An antibody Fv against a Bacillus cereus group DUF6573 family protein

A helical tyrosine stood out at the binding site on this DUF6573 family protein from the Bacillus cereus group, with aromatic rings and an aspartate from the starting antibody gathered around it. All structures and binding effects here were computed, not measured, and may be mistaken.

Target sequence, possibly a single domain: MNSLFGPAIHTYTRAEAIADGSLIDISNTAKEAGITIPIAITKRVFDFMVDNESEKDPVAMDWKTYDICSMLVYAAKRLPGNSEMLYPIVRICNGEESNVNLKATILGGDNGEPVFTVSLPDED

Starting Fv: VH: EVQLVESGGGLVQPGGSLRLSCAASGFIFRYSVEHWVRQAPGKGLEWVAGIFEYFDDTYYADSVKGRFTISADTSKNTAYLQMNSLRAEDTAVYYCARLERFGGGRLAYWGQGTLVTVSS VL: DIQMTQSPSSLSASVGDRVTITCRASQFLIFTTPAWYQQKPGKAPKLLIYGVDNLESGVPSRFSGSGSGTDFTLTISSLQPEDFATYYCQQSDLDSSTFGQGTKVEIK

Folding the sequences together gives this model.
Amino acid sequence: MNSLFGPAIHTYTRAEAIADGSLIDISNTAKEAGITIPIAITKRVFDFMVDNESEKDPVAMDWKTYDICSMLVYAAKRLPGNSEMLYPIVRICNGEESNVNLKATILGGDNGEPVFTVSLPDED
Amino acid sequence: EVQLVESGGGLVQPGGSLRLSCAASGFIFRYSVEHWVRQAPGKGLEWVAGIFEYFDDTYYADSVKGRFTISADTSKNTAYLQMNSLRAEDTAVYYCARLERFGGGRLAYWGQGTLVTVSS
Amino acid sequence: DIQMTQSPSSLSASVGDRVTITCRASQFLIFTTPAWYQQKPGKAPKLLIYGVDNLESGVPSRFSGSGSGTDFTLTISSLQPEDFATYYCQQSDLDSSTFGQGTKVEIK
Repeated sequence: MNSLFGPAIHTYTRAEAIADGSLIDISNTAKEAGITIPIAITKRVFDFMVDNESEKDPVAMDWKTYDICSMLVYAAKRLPGNSEMLYPIVRICNGEESNVNLKATILGGDNGEPVFTVSLPDED
Repeated sequence: EVQLVESGGGLVQPGGSLRLSCAASGFIFRYSVEHWVRQAPGKGLEWVAGIFEYFDDTYYADSVKGRFTISADTSKNTAYLQMNSLRAEDTAVYYCARLERFGGGRLAYWGQGTLVTVSS
Repeated sequence: DIQMTQSPSSLSASVGDRVTITCRASQFLIFTTPAWYQQKPGKAPKLLIYGVDNLESGVPSRFSGSGSGTDFTLTISSLQPEDFATYYCQQSDLDSSTFGQGTKVEIK
């Protein structure tokens, strides 16, 4: 069944996703880890990995964000050529550590430039 | 303050063995990578080996592969370089160095070095 | 393997001079960008610049880094007496760390 209007007229952009908080741009932290292209994490990754304490500590949140970036660099160098990869990382919440996986994808951004998006493995 | 102290250098005959140690103190990040970098007299810096403790992954320069083994004991915050089948060209000051964070080419912490001399 | 080629191998300069040292990577770098180190005789290397252009804490602002792709530069805007040393660029790859051969900066 084809819709009367065909494909959507307006495409939801990466810039819009960052503006509405669905993606969090972490490119400044990623540059320190050696990632030279834009990178964002989904809101779910942010809540799960970074802003996961009742008491906000900006220093701790910066290190959690950096670990997301540095472990992506490690995984990408071991699995060259993949546009989608799972990578392990230690999650820290209330002083407790657990092993989890994150999913990284590299796709074209709003202007066709390569960009990274980090999501939970069960996210699209 | 992070400090790195190398030990175990000395004079050894060709074909001999030595074990270098790099003891670290102060705050150490979970994903840090320990490196050994050497410098022959009057020469530049040469990377030798590295270990990423989180994955227990080890890496070696071609010039030492098969002869040297890097390891770490996280409970002692110490990295080791076991050097076997030593040759005259292995004569150098050996530095240990650590990345503050993995990635970014940032060897922020260096020891003062330990001299290894391989000669008959 | 990434090769890092530094130029020049040595230079002579006077206090107050602007000094430029270049480093060329053998391949385009998407990850892990170059760092610069200073080494004085008998001392361990000291990190100056990381991630191409980030100044390490405590390093004077006369040091700066720049570059992109395969070509990178360390600049000392006004050379001081304590800057006479050997400088190295460095690039980490997946399973190695590669240094340039060094540039010795000497008093003219």

Numbering runs sequentially along each chain. H: marks the heavy chain and L: the light chain, and residues without a prefix belong to the target.

That tyrosine, Tyr74, shared a helical face with Trp63, Tyr66, Asp67, Ser70, Met71, Val73, Lys77 and Arg78. The heavy chain covered much of this face and reached Val90 on a neighbouring strand, while the light chain met Lys77, Arg78 and the stretch from Lys31 to Thr36. Each round mutated the best design so far and was compared with it.

Round 1 tried H:Tyr31→Leu/H:Phe102→Met, and predicted binding was reduced. In CDR-H1, H:Tyr31 had lain against Asp67 and Met71 and hydrogen bonded to the Val90 backbone. In CDR-H3, H:Phe102 had rested on Ser70 and Tyr74. The variant could not be placed reliably, so the cause was uncertain, although it had given up both rings and a hydroxyl.

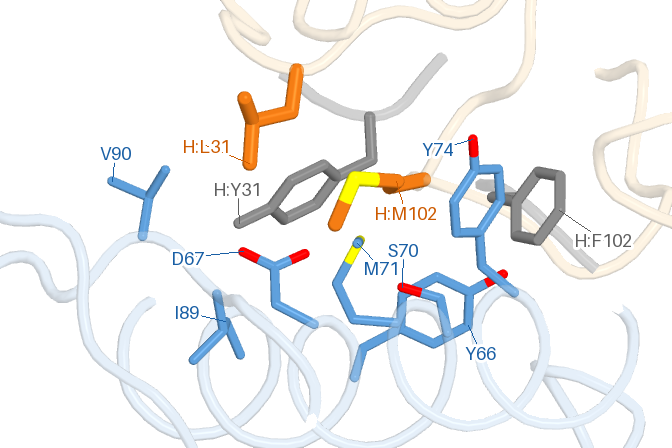
H:Phe102→Met and H:Tyr31→Leu near Asp67, Met71, Tyr74 and Val90, with old side chains gray, new ones orange and target residues blue. Each close-up shows one of several predicted models, with close polar atoms joined by dashes; a bond that most other predictions lack is treated as absent in the text.

In round 2, L:Leu29→Val/L:Ser92→Glu left predicted binding essentially unchanged. L:29 in CDR-L1 only grazed Thr36, and L:92 in CDR-L3 only grazed Lys77, both before and after. The glutamate formed no salt bridge with that lysine, and the pair was not kept.

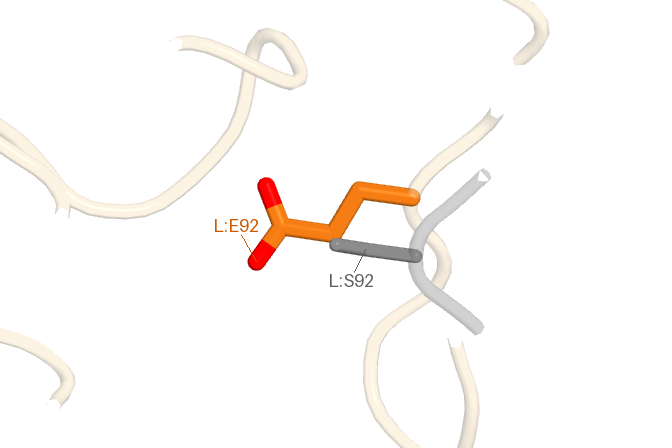
L:Ser92→Glu, with no target residue close enough to draw.

Round 3, H:Leu99→Glu/H:Phe102→Tyr, gave a predicted gain and became the best design so far. H:99 in CDR-H3 had no lasting target contact in either form. H:Tyr102 kept the backbone hydrogen bond to Tyr66, added one to Ser70, and packed against Val73 and Tyr74. A better-seated ring was a plausible explanation, but the new bond came from the backbone rather than the hydroxyl, and neither mutation was tested alone.

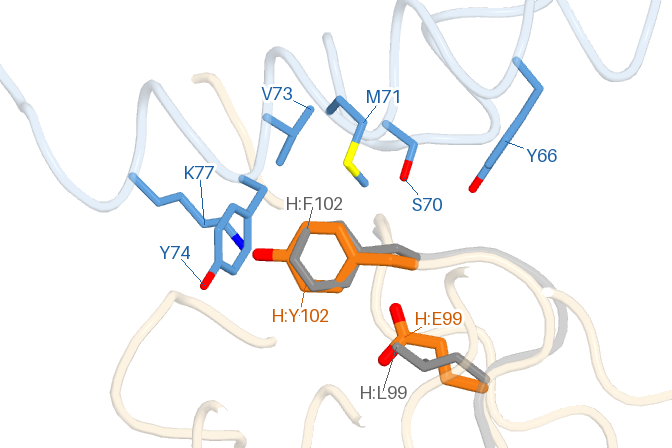
H:Phe102→Tyr and H:Leu99→Glu, with Tyr66, Ser70, Val73 and Tyr74.

With H:Tyr31→Asp/H:Gly103→Arg in round 4, predicted binding was much weaker. No dependable pose emerged. Aspartate replaced a ring that had packed on Asp67 and Met71, possibly setting like charges together. Arginine added considerable bulk in CDR-H3, where the glycine had skimmed Glu32, Ala33 and Tyr66. Either could have caused the loss.

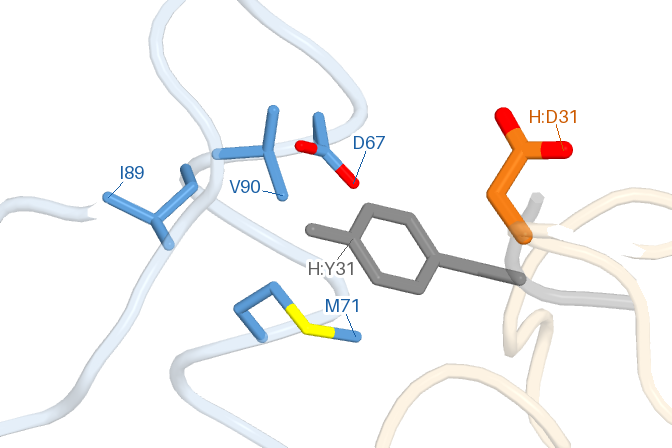
H:Tyr31→Asp near Asp67, Met71, Ile89 and Val90.

Round 5 brought H:Arg101→Ser/H:Tyr102→Ile and a predicted loss. The CDR-H3 arginine had lain along Trp63 and Tyr66 and formed a salt bridge with Glu32, whereas serine reached only Tyr66. Isoleucine packed on Ser70 and Met71, without the tyrosine's backbone bonds or its contacts with Val73 and Tyr74. The shorter side chains apparently covered the helix less well.

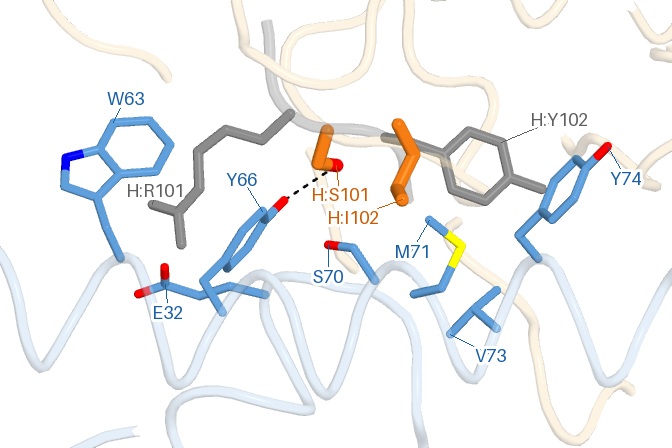
H:Tyr102→Ile and H:Arg101→Ser among Glu32, Trp63, Tyr66, Ser70 and Tyr74.

For H:Arg101→Phe/L:Leu94→Trp in round 6, predicted binding was sharply reduced. The placement was too uncertain to yield contacts. Phenylalanine could in principle stack on Trp63 or Tyr66, but lacked arginine's charge in an acidic neighbourhood. Tryptophan may also have been too large for the CDR-L3 position where leucine had leaned on Lys77 and Arg78.

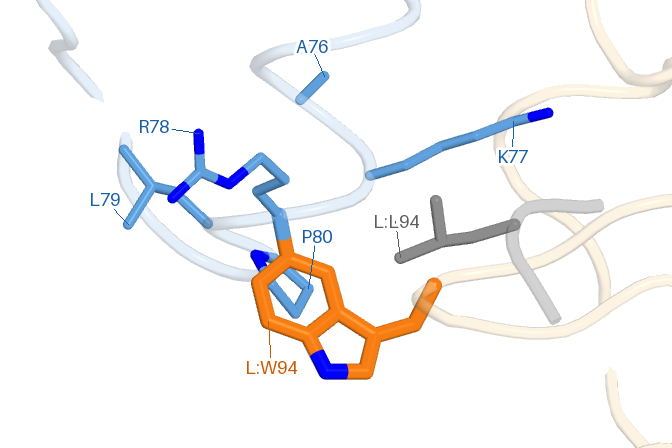
L:Leu94→Trp beside Ala76, Lys77, Arg78, Leu79 and Pro80.

Round 7 tested H:Phe29→Arg/H:Gly103→Ala, and predicted binding was weaker. The new CDR-H1 arginine packed on Trp63, which phenylalanine had only brushed. Alanine made little contact with Ala33 and Tyr66, yet neighbouring H:Tyr102 lost its backbone bond to Ser70. Even a methyl group may have disturbed this loop, although replacing H:Phe29 could also have mattered.

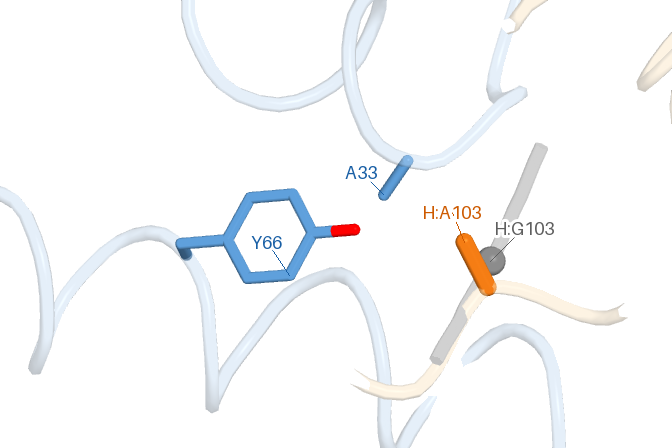
H:Gly103→Ala next to Ala33 and Tyr66.

A large predicted loss followed H:Arg101→Met/H:Gly103→Asn in round 8. The complex had no trustworthy arrangement to inspect. Methionine retained much of arginine's length but could not pair with Glu32, and asparagine placed a side chain where glycine had none. Both positions had featured in earlier losses, and their effects could not be separated here.

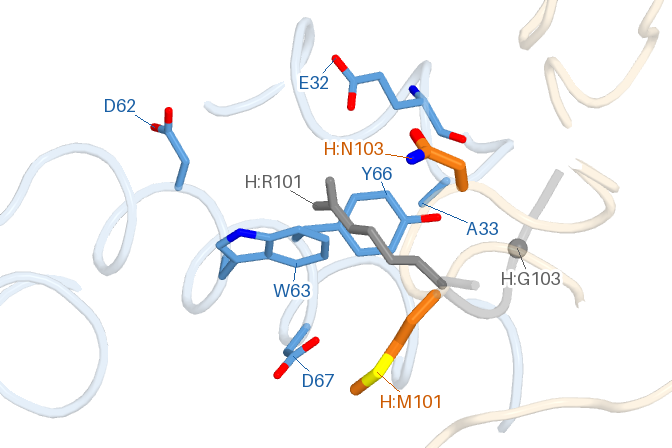
H:Arg101→Met and H:Gly103→Asn laid onto the earlier design's pose, near Glu32, Ala33, Trp63, Tyr66 and Asp67.

Round 9 introduced L:Glu56→Gln/L:Ser97→Tyr, and predicted binding was improved. Neither L:56 in CDR-L2 nor L:97 in CDR-L3 made sustained contact with the target before or after, so the contacts did not explain the gain. Both mutations were carried forward. In this design's model, H:Gly103 bonded through its backbone to Tyr66, H:Tyr59 bonded to Arg78, and H:Arg101 no longer showed the Glu32 bridge.

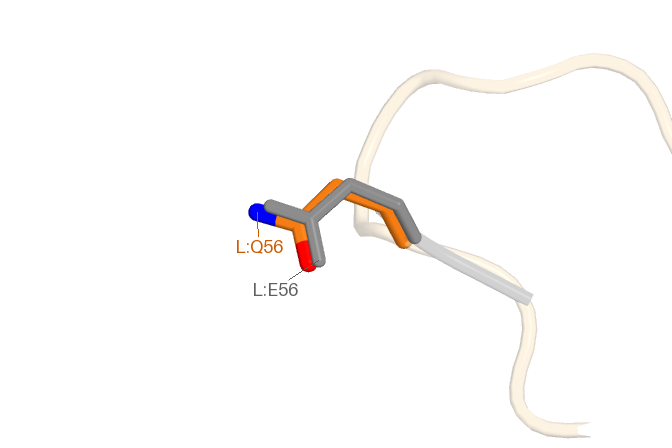
L:Glu56→Gln, with no target residue within drawing range.

In round 10, H:Tyr102→Ser/H:Gly104→Arg/L:Leu94→Met made predicted binding far weaker. Serine hydrogen bonded to Ser70 but lost the ring's packing on Met71, Val73 and Tyr74. Arginine reached Glu32 and Ala33, at the expense of the glycine's backbone bond to Ala33. Methionine kept Lys77 and added Tyr74. Elsewhere, the H:Gly103 bond to Tyr66 and the L:Asp53 salt bridge with Lys31 disappeared. The new contacts seemed poor compensation for the lost ring and backbone bonds.

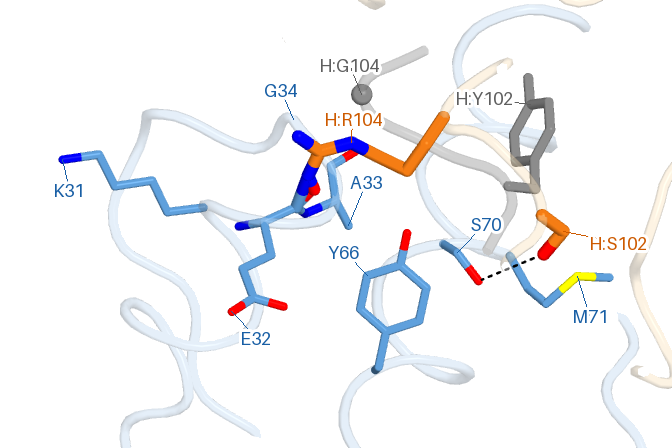
H:Tyr102→Ser and H:Gly104→Arg, with Glu32, Ala33, Tyr66, Ser70 and Met71.

Round 11, L:Pro34→Tyr/L:Asn54→Lys, produced no clear change in predicted binding. L:34 in CDR-L1 stayed out of contact. In CDR-L2, lysine packed on Glu32 and formed a salt bridge with it, where asparagine had hardly reached. However, H:Tyr102 lost its Ser70 bond and Val73 packing amid other small rearrangements. The added charge pair brought no net benefit, and the variant was set aside.

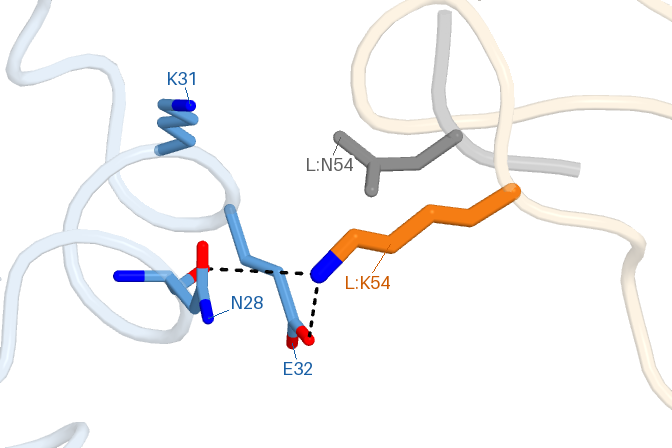
L:Asn54→Lys near Asn28, Lys31 and Glu32.

After H:Tyr59→Ala/H:Arg101→Leu in round 12, predicted binding was greatly reduced. The binding orientation was left unresolved. Alanine in CDR-H2 could not supply the tyrosine's hydrogen bond to Arg78, and leucine was shorter than the arginine that had spanned Trp63 and Tyr66, as well as uncharged. Again, a hydrophobic substitute at H:101 accompanied a large loss.

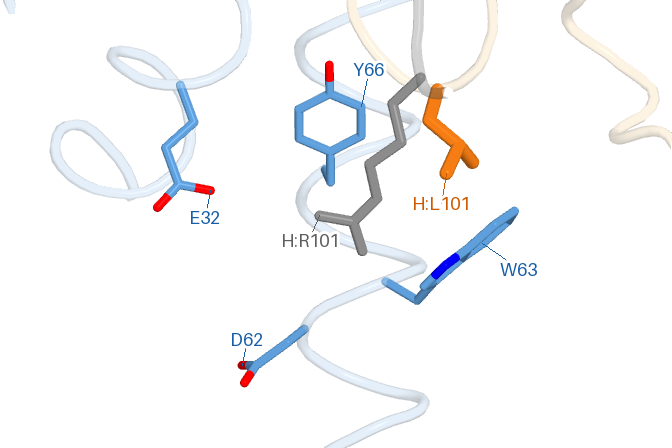
H:Arg101→Leu near Glu32, Asp62, Trp63 and Tyr66.

Round 13 paired L:Tyr50→Leu/L:Gly51→Pro, for a large predicted loss. The framework tyrosine had rested against Glu32, and the adjacent CDR-L2 glycine had just reached Lys31. Neither replacement held a target contact. The pose shifted, and the distant bonds from H:Asp57 to Tyr74 and H:Tyr59 to Arg78 were lost. Removing the ring or restricting the backbone with proline may have changed how the whole Fv sat.

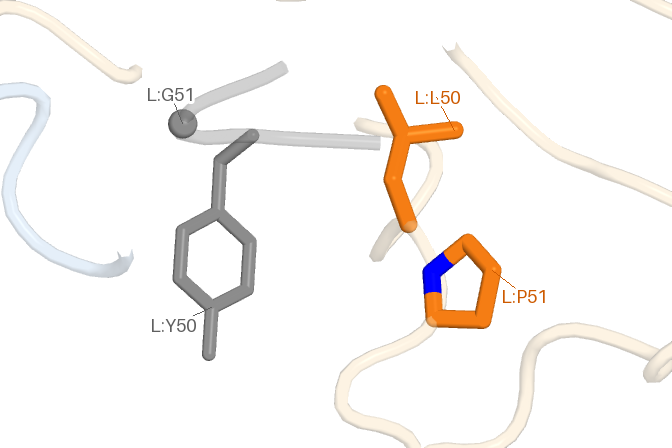
L:Gly51→Pro and L:Tyr50→Leu, with the old binder laid onto the new pose and no target residue near enough to draw.

Round 14 combined H:Ser32→Asp/L:Val52→Thr/L:Asn54→Lys, and predicted binding stayed about level. H:32 in CDR-H1 and L:52 in CDR-L2 remained out of steady contact. The lysine again packed on Glu32, this time without a salt bridge. H:Glu100 gained packing on Trp63 while L:Leu94 lost it on Lys77. None of these mutations was kept from this round.

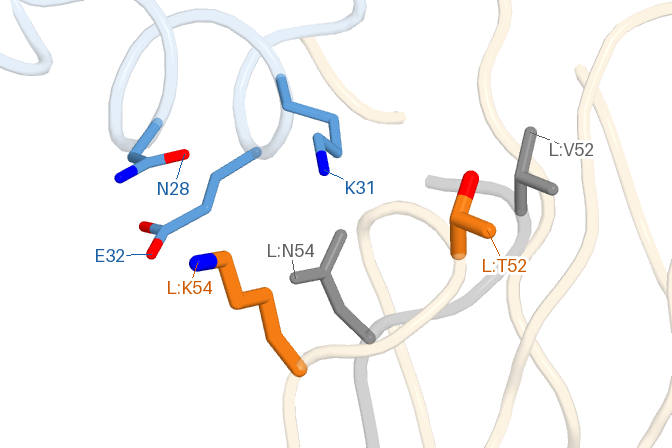
L:Asn54→Lys and L:Val52→Thr, with Asn28, Lys31 and Glu32.

With L:Leu29→Gly/L:Val52→Thr/L:Leu94→Ile in round 15, predicted binding was stronger, giving a new best design so far. Isoleucine packed on Lys77 as leucine had, and threonine still made no regular contact. Glycine only brushed Thr36, but its neighbour L:Ile30 gained packing on Phe116. A more flexible CDR-L1 may have settled closer to the target, although no single mutation could be credited.

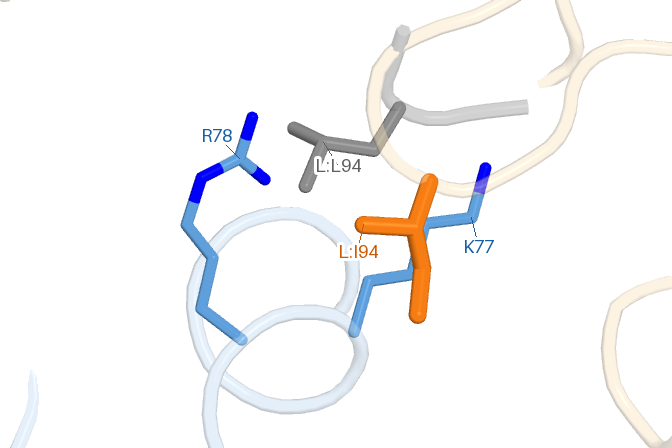
L:Leu94→Ile beside Lys77 and Arg78.

Round 16 tried H:Tyr59→Leu/H:Gly104→Ser/L:Phe31→Ile, and predicted binding was much reduced. Leucine lost the hydrogen bond to Arg78, and serine lost the backbone bond to Ala33. In CDR-L1, phenylalanine had nestled among Ile35, Val73, Ala76 and Lys77, whereas isoleucine met only Gly34 and Val73, suggesting an underfilled patch. The backbone bonds from H:Arg101 and H:Tyr102 to Tyr66 also vanished.

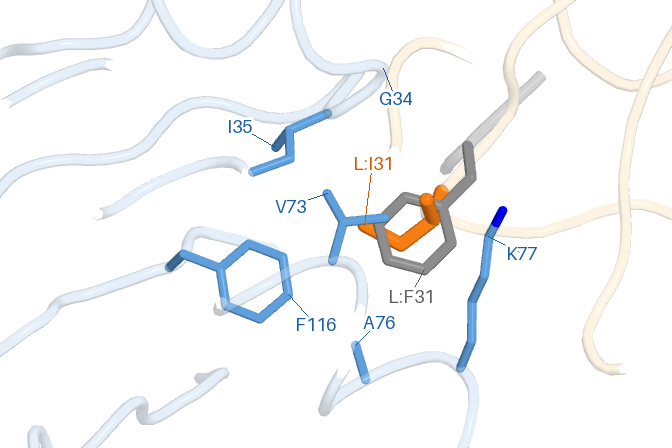
L:Phe31→Ile among Gly34, Ile35, Val73, Ala76, Lys77 and Phe116.

In round 17, H:Phe55→Tyr/H:Gly103→Asp led to far weaker predicted binding. The CDR-H2 tyrosine kept the packing on Met71 and Tyr74, and added packing and a hydrogen bond to the backbone of Pro88. Aspartate bonded to and packed on Tyr66. Yet H:Arg101 and H:Tyr102 lost their backbone bonds to Tyr66, and H:Gly104 lost its bond to Ala33. Both new side chains made contacts, but disruption of the CDR-H3 backbone probably outweighed them.

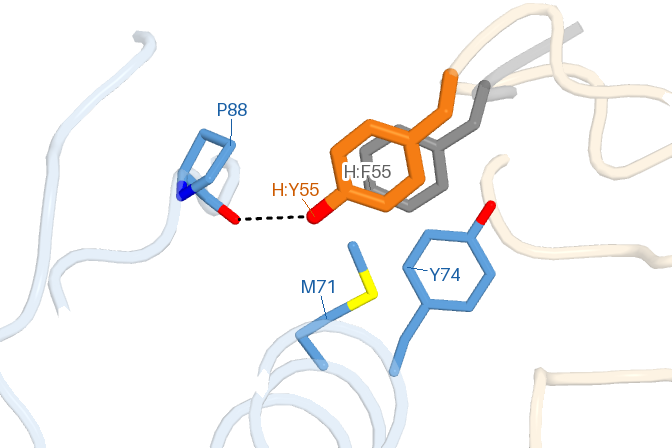
H:Phe55→Tyr beside Met71, Tyr74 and Pro88.

The best design overall came from round 15 and carried H:Leu99→Glu/H:Phe102→Tyr, L:Glu56→Gln/L:Ser97→Tyr and L:Leu29→Gly/L:Val52→Thr/L:Leu94→Ile. Its predicted binding was far stronger than that of the starting Fv, and its interface was modelled with confidence.

Final Fv: VH: EVQLVESGGGLVQPGGSLRLSCAASGFIFRYSVEHWVRQAPGKGLEWVAGIFEYFDDTYYADSVKGRFTISADTSKNTAYLQMNSLRAEDTAVYYCAREERYGGGRLAYWGQGTLVTVSS VL: DIQMTQSPSSLSASVGDRVTITCRASQFGIFTTPAWYQQKPGKAPKLLIYGTDNLQSGVPSRFSGSGSGTDFTLTISSLQPEDFATYYCQQSDIDSYTFGQGTKVEIK

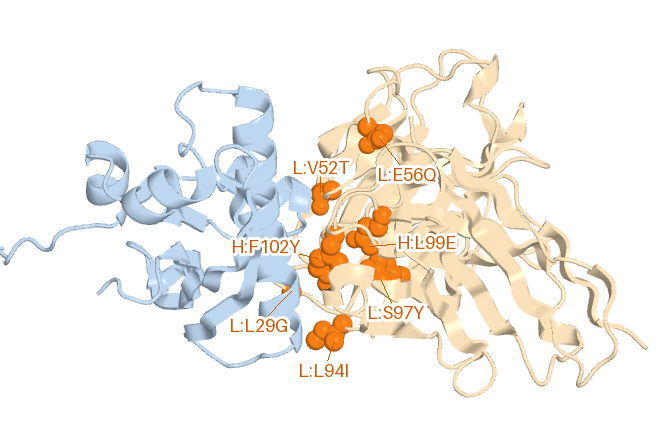
The whole final complex, with the target pale blue, the binder pale orange and side chains that differ from the start as orange spheres.

The predictions favored a CDR-H3 that lay closely along the target helix, with backbone hydrogen bonds to Tyr66, Ser70 and Ala33. They favored the long, positive H:Arg101 across Trp63 and Tyr66, where it finally paired with Asp67, an aromatic H:Tyr102 against Met71, Val73 and Tyr74, and glycines at H:103 and H:104. Every variant replacing that arginine or either glycine gave a predicted loss, though always alongside other mutations.

Around this loop, the favored design kept rings at H:31, H:52 and H:55 over Met71, with the latter two also on Tyr74. H:Asp57 and H:Tyr59 supplied polar partners for Arg78, and H:Arg30 paired with Glu97. On the light chain, L:Phe31 and L:Ile30 covered the hydrophobic patch around Ile35, Val73 and Phe116, a medium aliphatic side chain at L:94 rested on Lys77, and L:Tyr50 and L:Asp53 met Glu32 and Lys31.

The predictions argued against shrinking the interface rings, removing the charge at H:101, replacing L:Tyr50 and L:Gly51 together, or adding side-chain contacts at the cost of CDR-H3 backbone bonds. Extra charges at the rim brought no predicted gain, while the favorable combinations either kept the size and character of contacting side chains or changed residues with little direct contact.